Changing a nanobody against a PaREP1 domain protein

The starting design is a 124-residue nanobody that sets its CDR2 and CDR3 loops against helices and a short loop of a PaREP1 domain containing protein from Thermoproteaceae.

Target sequence: MELAIERPLPKPTSADYASASLLEALVETKLAIDFLKRRLTRNAAGKAFQAWKAVLTALLKLELERLKAVAKTEEERRWLEERAVPRVPTSRVVALSQMLREVGYEDVVGATFVALSLHDYQHHSPDSDMALSKFRSREEAAMEIATFLRTVVKYVEKLKGACG

Starting nanobody: QVQLVESGGGLVQAGDSLTLSCAASGRTSSINSMGWFRQHPGKEREFVASISFSFDTTYYADSVKGRFTISRDDVKNMVYLQMNSLKPEDTAVYYCAASRRLSSRIFLSEVVYWGQGTQVTVSS

The two are predicted to dock like this:
């Protein structure tokens, strides 16, 4: 309940914004863990995805000047320069991850595809025989979600030092 | 400050292997990534390979992918570049470089400490 308190994100142009995004990632992680304890794996997957988007937002802020340096089109540069989005939209997570790989975050694209699979799992209706599920069982889904949350926490911990 | 000392350069034949080492000493806790640049005669320094201490990831220039491997020994503050299948175009002075960047890619302007360089010459 206390972890669901809503507040505006700070403006995306400062190191404080990167720290706020890392805090959001931790809040979403704690909610995901609580959902796992309650065996609500689809809700947990949704929070895990939101946590990862918050990590990507933090990386965008921290790496902004390097991302501008590798931008290939005026459209990419304009998106980066506006920086009006308080959270990276779902439609841009792969593209941002590819730019982050270009500046040396090799594992971010893979993590983003896992996060998108969790996003997709969140939105599919359960079926009784799991024939249309991405995972062999709810228990297997929970294990993969927990594993992914460890990746989220790793990034938060490593990036927190950079926000100083 | 941080001092970087390279070793392991030399003259080899095409197809040979060579291992470069870089020893870091001083206030190394401020370094988050290390790597190698090289300088061909009459050219600017170009990126070769780097390793992030923060994420334990590596980044390679396209010209060396699959042939070169960067690694580190955290206890000894050593970074190694294993160079296999060497070609005459790999002939250059190789410089160890250190950066405060968290990611594995180091842009030339981000290098905060350089070694003195070690010559690698690959004859045909």

Numbering runs sequentially along each chain, without an antibody scheme. All structures, and all judgments of whether a change helps, harms or preserves binding, are computed rather than measured.

Binder F55 lies against target Y105, Y155 and K158, and binder L102 against target L159 and A162. Binder S103, S104 and R105 hydrogen-bond to the target backbone from E102 to G104. Several CDR3 side chains surround target R66, among them R101, F107 and E110, which forms a salt bridge with it. Each variant is made from, and compared with, the best design so far, called the parent sequence.

If the binder undergoes S54L, R101K and S104G, its complex with the target is predicted to form far less readily. In the parent sequence, S54 grazes target K158, R101 sits near the like charge of target R66, and S104 pairs its backbone with target G104. Glycine may loosen that pairing, but the variant has no reliable placement in which to check.

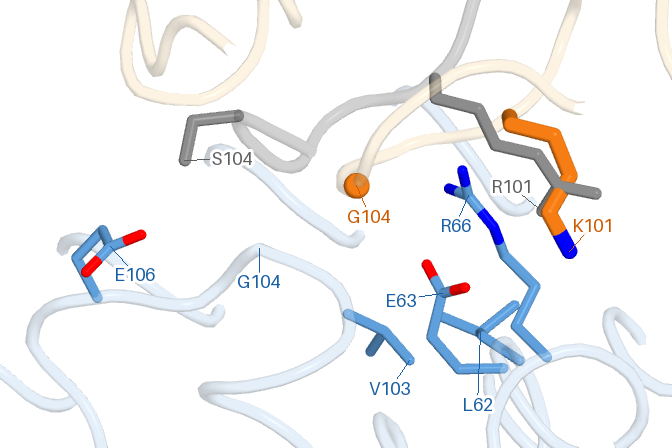
Binder changes R101K and S104G near target R66 and G104, with old side chains gray, new ones orange and target residues blue. Dashes in these pictures mark polar contacts in a single prediction; some don't hold up in repeat predictions, and the text doesn't count them.

Here is how the S54G and R101D variant fares: it is predicted to bind much worse. Aspartate might seem a better neighbor than arginine for the positive target R66, yet no dependable arrangement emerges, so the contacts cannot explain the result.

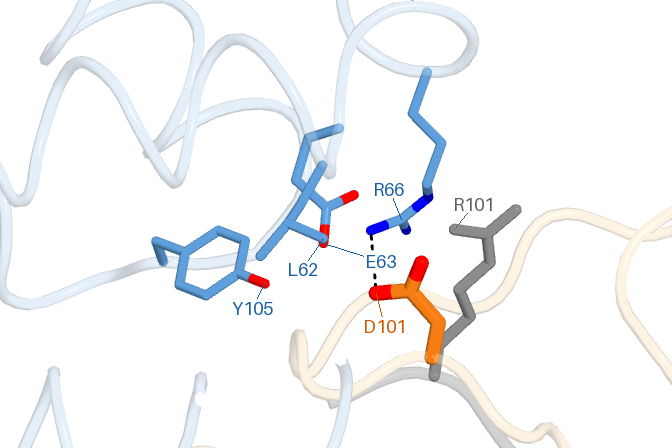
Binder change R101D near target E63 and R66.

Predicted binding after S54V and F107L: greatly reduced. Leucine removes the flat ring that binder F107 lays against target R66, while valine removes a hydroxyl near target K158. The modelled complex is too uncertain to separate these effects.

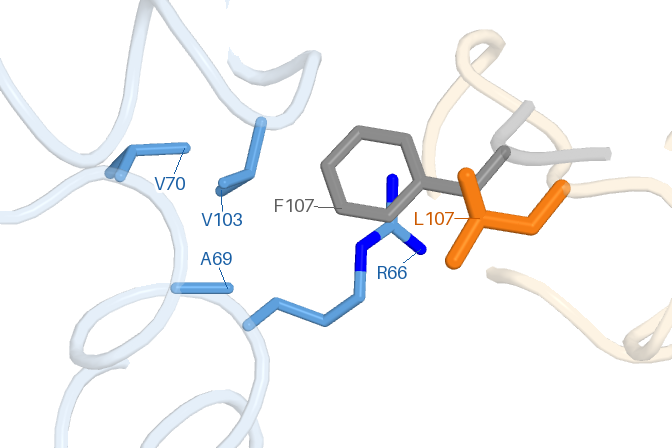
Binder change F107L beside target R66, A69, V70 and V103.

With S54V and E110D, the complex is expected to form far less readily. Aspartate shortens the side chain that pairs with target R66, and the binder finds no convincing position. Every variant so far replaces binder S54, which casts suspicion on losing that serine, though it never changes alone.

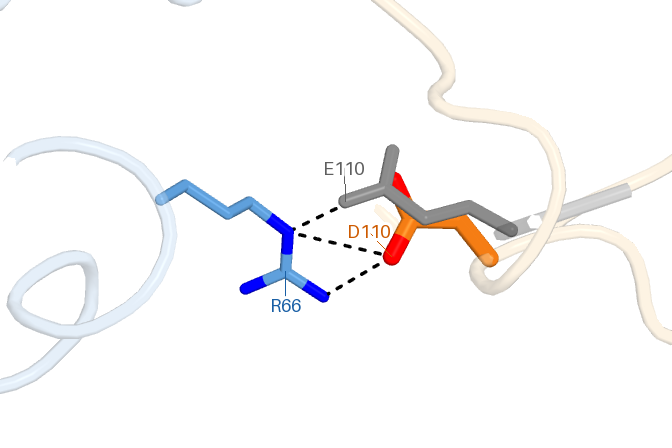
Binder change E110D beside target R66.

As for the T58D and R101S variant, it is predicted to bind about the same. Binder residue 58 only brushes target E106, before and after. Serine at binder 101 replaces a like-charge contact with a hydrogen bond to target R66, which looks favorable but brings no net gain here. The starting design remains the parent sequence.

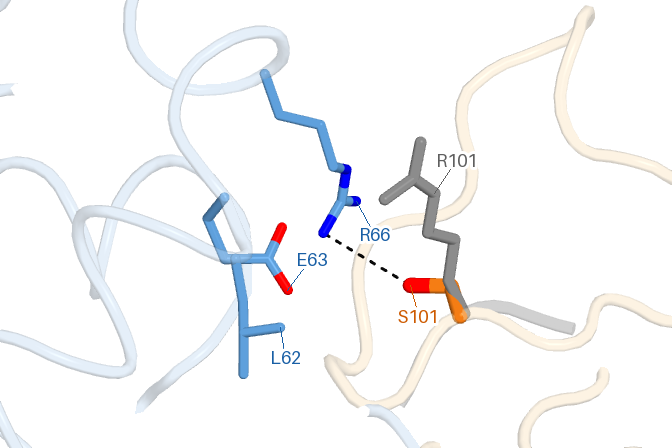
Binder change R101S near target L62, E63 and R66.

Predicted binding after L102V and S103A: improved. Binder V102 keeps the contact with target A162 and exchanges target L159 for Y105. Binder A103 gives up the serine's hydrogen bonds to target R66 and the V103 backbone, but still rests on target G104 and Y105. Compact nonpolar side chains may suit this patch well enough to outweigh those bonds. Both changes enter the parent sequence.

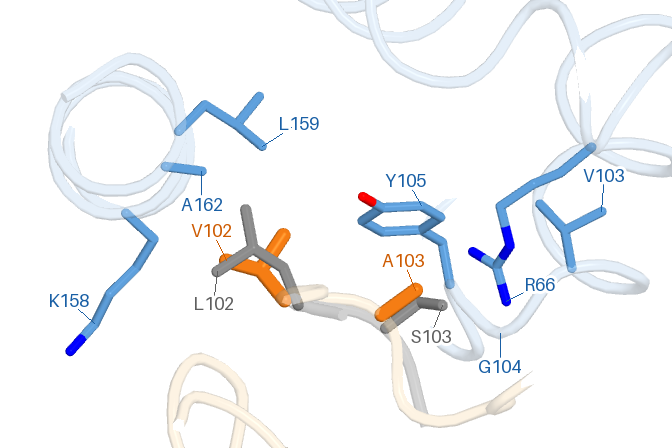
Binder changes L102V and S103A among target R66, G104, Y105, L159 and A162.

If the binder next undergoes T57G, R101T and E110D, the complex is predicted to form more readily. Glycine at binder 57 drops a contact with target E106. In the parent sequence, binder R101 forms a salt bridge with target E63 but crowds the positive target R66; threonine only skims both. Binder D110 keeps the salt bridge to R66. Elsewhere, binder F107 gains target A69 and V70, binder S54 gains a backbone hydrogen bond with target K158, and binder Y59 loses its bond to the target E102 backbone. Relief of charge repulsion may contribute, although the variant with R101S shows no gain from similar relief. All three changes are carried forward.

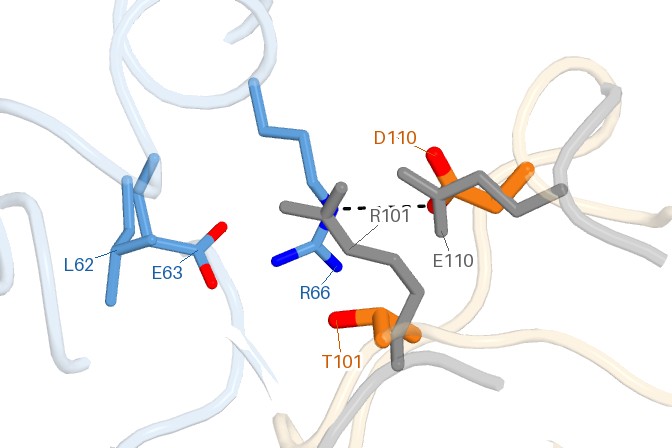
Binder changes R101T and E110D near target E63 and R66.

The verdict on the S54D, F55E and T101K variant is that it is predicted to bind much worse. Binder F55 normally nestles among target Y105, Y155, K158 and L159, a largely nonpolar setting where burying glutamate is probably costly. Lysine also returns positive charge to the vicinity of target R66. Neither idea can be checked, because the placement is unreliable.

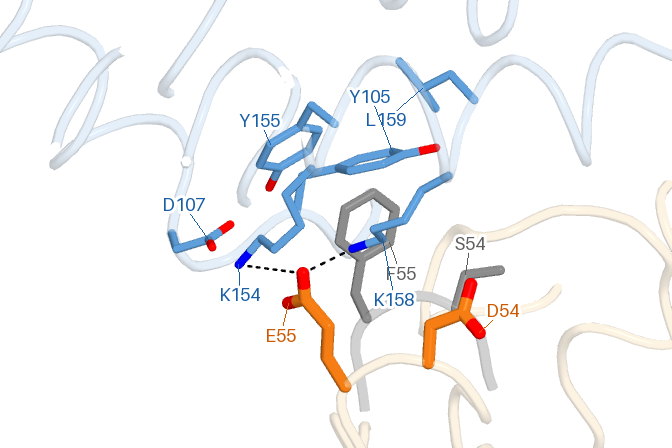
Binder changes S54D and F55E near target Y105, Y155, K158 and L159.

Computed binding after S54Q and R105M: sharply reduced. In the parent sequence, S54 hydrogen-bonds to target K158, while R105 bonds to target R66 and the E102 backbone and leans on target V103. Methionine keeps much of arginine's length but lacks its polar tip, which may matter; the variant yields no trustworthy structure.

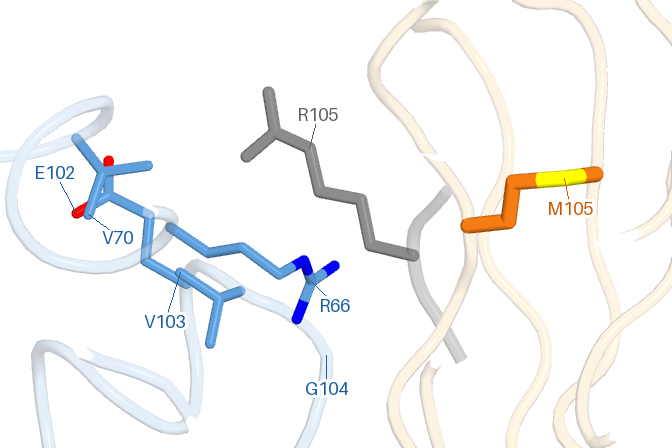
Binder change R105M, laid onto the earlier design's pose, near target R66, E102 and V103.

Given F55Y, R105Y and F107Y, the complex is expected to form far less readily. The two binder phenylalanines each gain only a hydroxyl, but F55 sits by target Y105 and Y155 and F107 by target A69 and V70, where a polar group may lack room or a partner. Losing binder R105 could equally be responsible, and no clear binding arrangement survives.

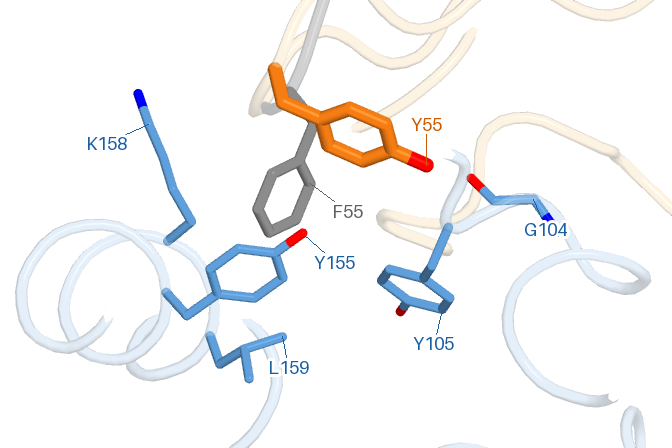
Binder change F55Y, laid onto the earlier design's pose, among target Y105, Y155, K158 and L159.

Here is how the N32K and Y59W variant fares: it is predicted to bind better. Binder Y59 hardly reaches target E102, whereas tryptophan spreads across target R101, E102, G104 and E106. Binder residue 32 goes from no lasting contact to a light touch on target G161. The broad indole ring is the likelier contributor, though the changes are not tested apart. Both join the parent sequence.

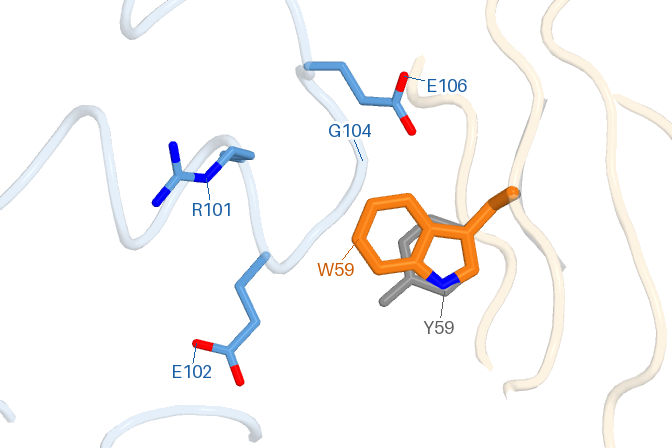
Binder change Y59W beside target R101, E102, G104 and E106.

Predicted binding after K32G and F55I: greatly reduced. Isoleucine retains target Y105 but loses Y155 and K158, and glycine gives up the faint contact with target G161. Binder W59 also loses target E106, while binder T101 gains a hydrogen bond to target R66. A smaller, branched side chain seems unable to span the surface that phenylalanine covers.

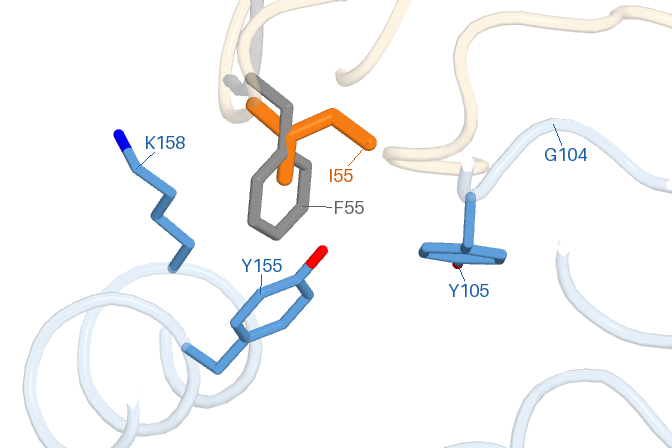
Binder change F55I near target Y105, Y155 and K158.

If the binder undergoes W59G and V102H, the complex is predicted to form less readily. Glycine erases the tryptophan's packing along the target loop. Histidine keeps target Y105 and adds target L159 and a hydrogen bond to the K158 backbone. Binder T101 gains a bond to target E63, but binder S54 loses its own to K158. The new contacts apparently do not repay the losses.

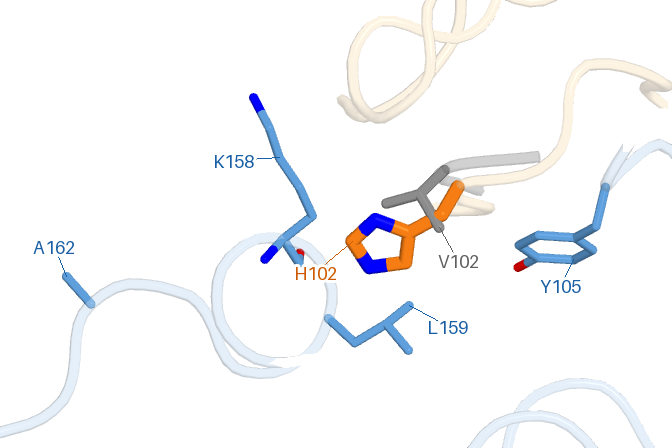
Binder change V102H among target Y105, K158, L159 and A162.

As for the F55L, T101G and V102M variant, it is predicted to bind much worse. Binder F55 and V102 both rest on target Y105, so their replacements reshape that patch together, while glycine may make CDR3 floppier. Without a credible placement, these remain guesses.

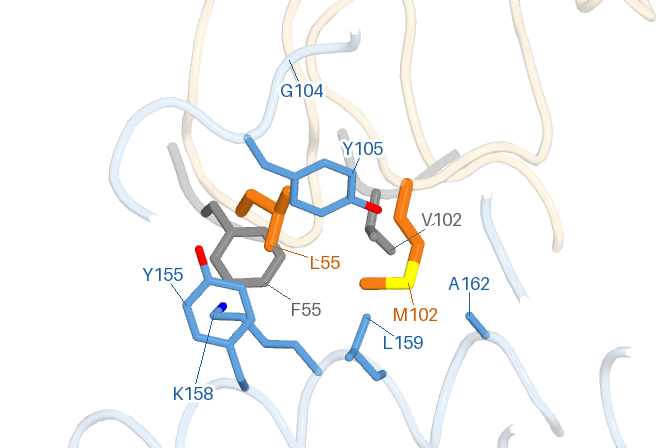
Binder changes F55L and V102M near target Y105, Y155, K158 and A162.

Modelled binding after S104R and R105I: strongly reduced. Binder R104 still touches target G104 and makes a backbone hydrogen bond with target R66, but the backbone pairing with G104 disappears. Binder I105 merely grazes R66, losing the arginine's hydrogen bonds and its contact with target V103. Binder I106 picks up V103, and binder W59 trades packing on target E102 for a hydrogen bond to E106. This suggests that the original bonding along the target loop is hard to replace.

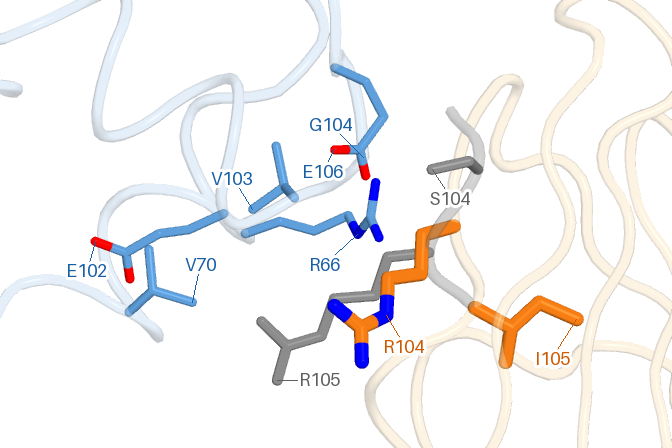
Binder changes S104R and R105I near target R66, E102, V103 and G104.

With V102L, F107S and D110L, the complex is expected to form far less readily. Leucine at binder 102 restores the starting residue. The other changes remove the ring that covers target R66, V70 and V103 and the charge that pairs with R66. Stripping R66 of these partners is a plausible cause, though the variant cannot be positioned with confidence.

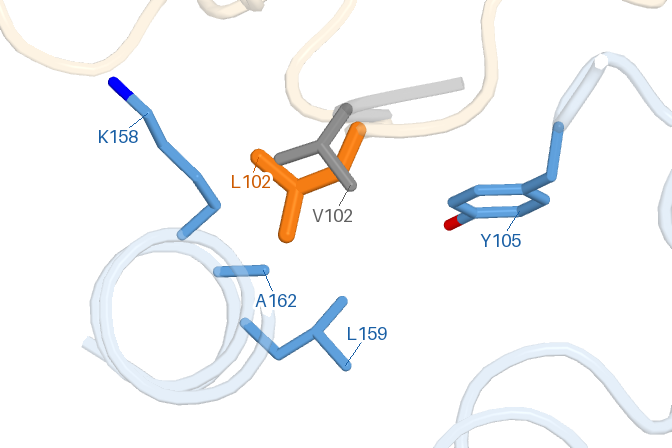
Binder change V102L, laid onto the earlier design's pose, near target Y105, L159 and A162.

The verdict on the F55L and F107M variant is that it is predicted to bind much worse. Binder L55 keeps target Y105 and K158 but loses Y155, and binder M107 keeps target R66 and V103 but loses V70. Both replacements are hydrophobic, so ring size and shape probably matter at one or both sites.

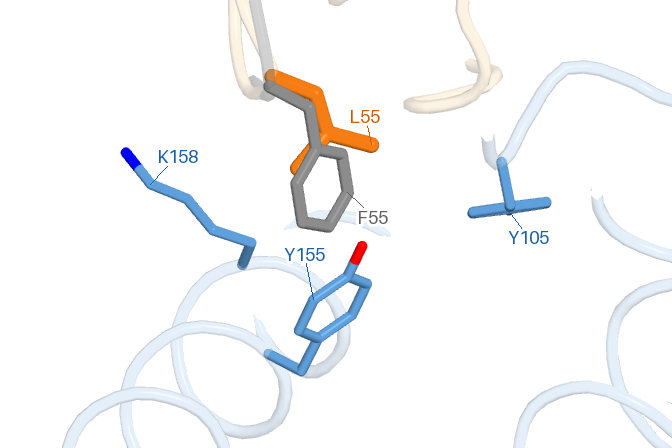
Binder change F55L beside target Y105, Y155 and K158.

The best design overall carries N32K, T57G, Y59W, R101T, L102V, S103A and E110D. It is predicted to bind far better than the starting design, and its interface is modelled with confidence.

Final sequence: QVQLVESGGGLVQAGDSLTLSCAASGRTSSIKSMGWFRQHPGKEREFVASISFSFDGTWYADSVKGRFTISRDDVKNMVYLQMNSLKPEDTAVYYCAASRTVASRIFLSDVVYWGQGTQVTVSS

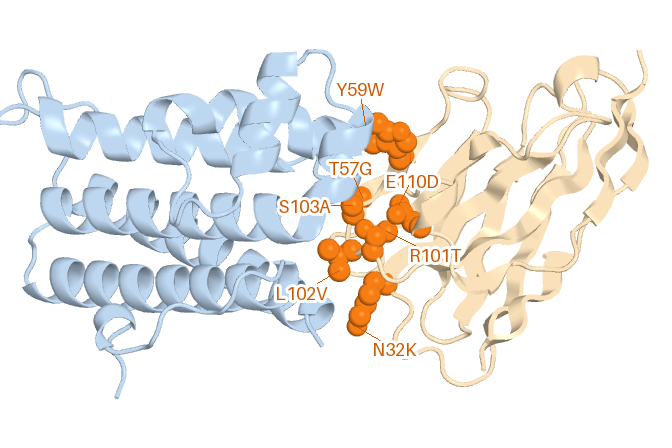
The whole final complex, with the target pale blue, the binder pale orange and side chains that differ from the start as orange spheres.

Against this target, the predictions favor aromatic side chains around a hydrogen-bonded CDR3. Binder F55 covers target Y105, Y155 and K158; binder W59 covers target R101, E102, G104 and E106; and binder F107 covers target R66, V70 and V103. Compact binder V102 and A103 fit against target Y105, while binder S104 and R105 bond to the target backbone at G104 and E102. Near target R66, the favored binder has an acid at 110 and a small neutral residue at 101, and beside target K158 it keeps serine at 54.

The predictions disfavor replacing either binder phenylalanine, even with tyrosine or leucine, stripping the ring from binder 59, or disturbing binder S54, S104 and R105. Because every variant combines changes, these preferences are inferred from patterns, and they are firmest at binder 54, 55, 105 and 107, where several different replacements all accompany large predicted losses.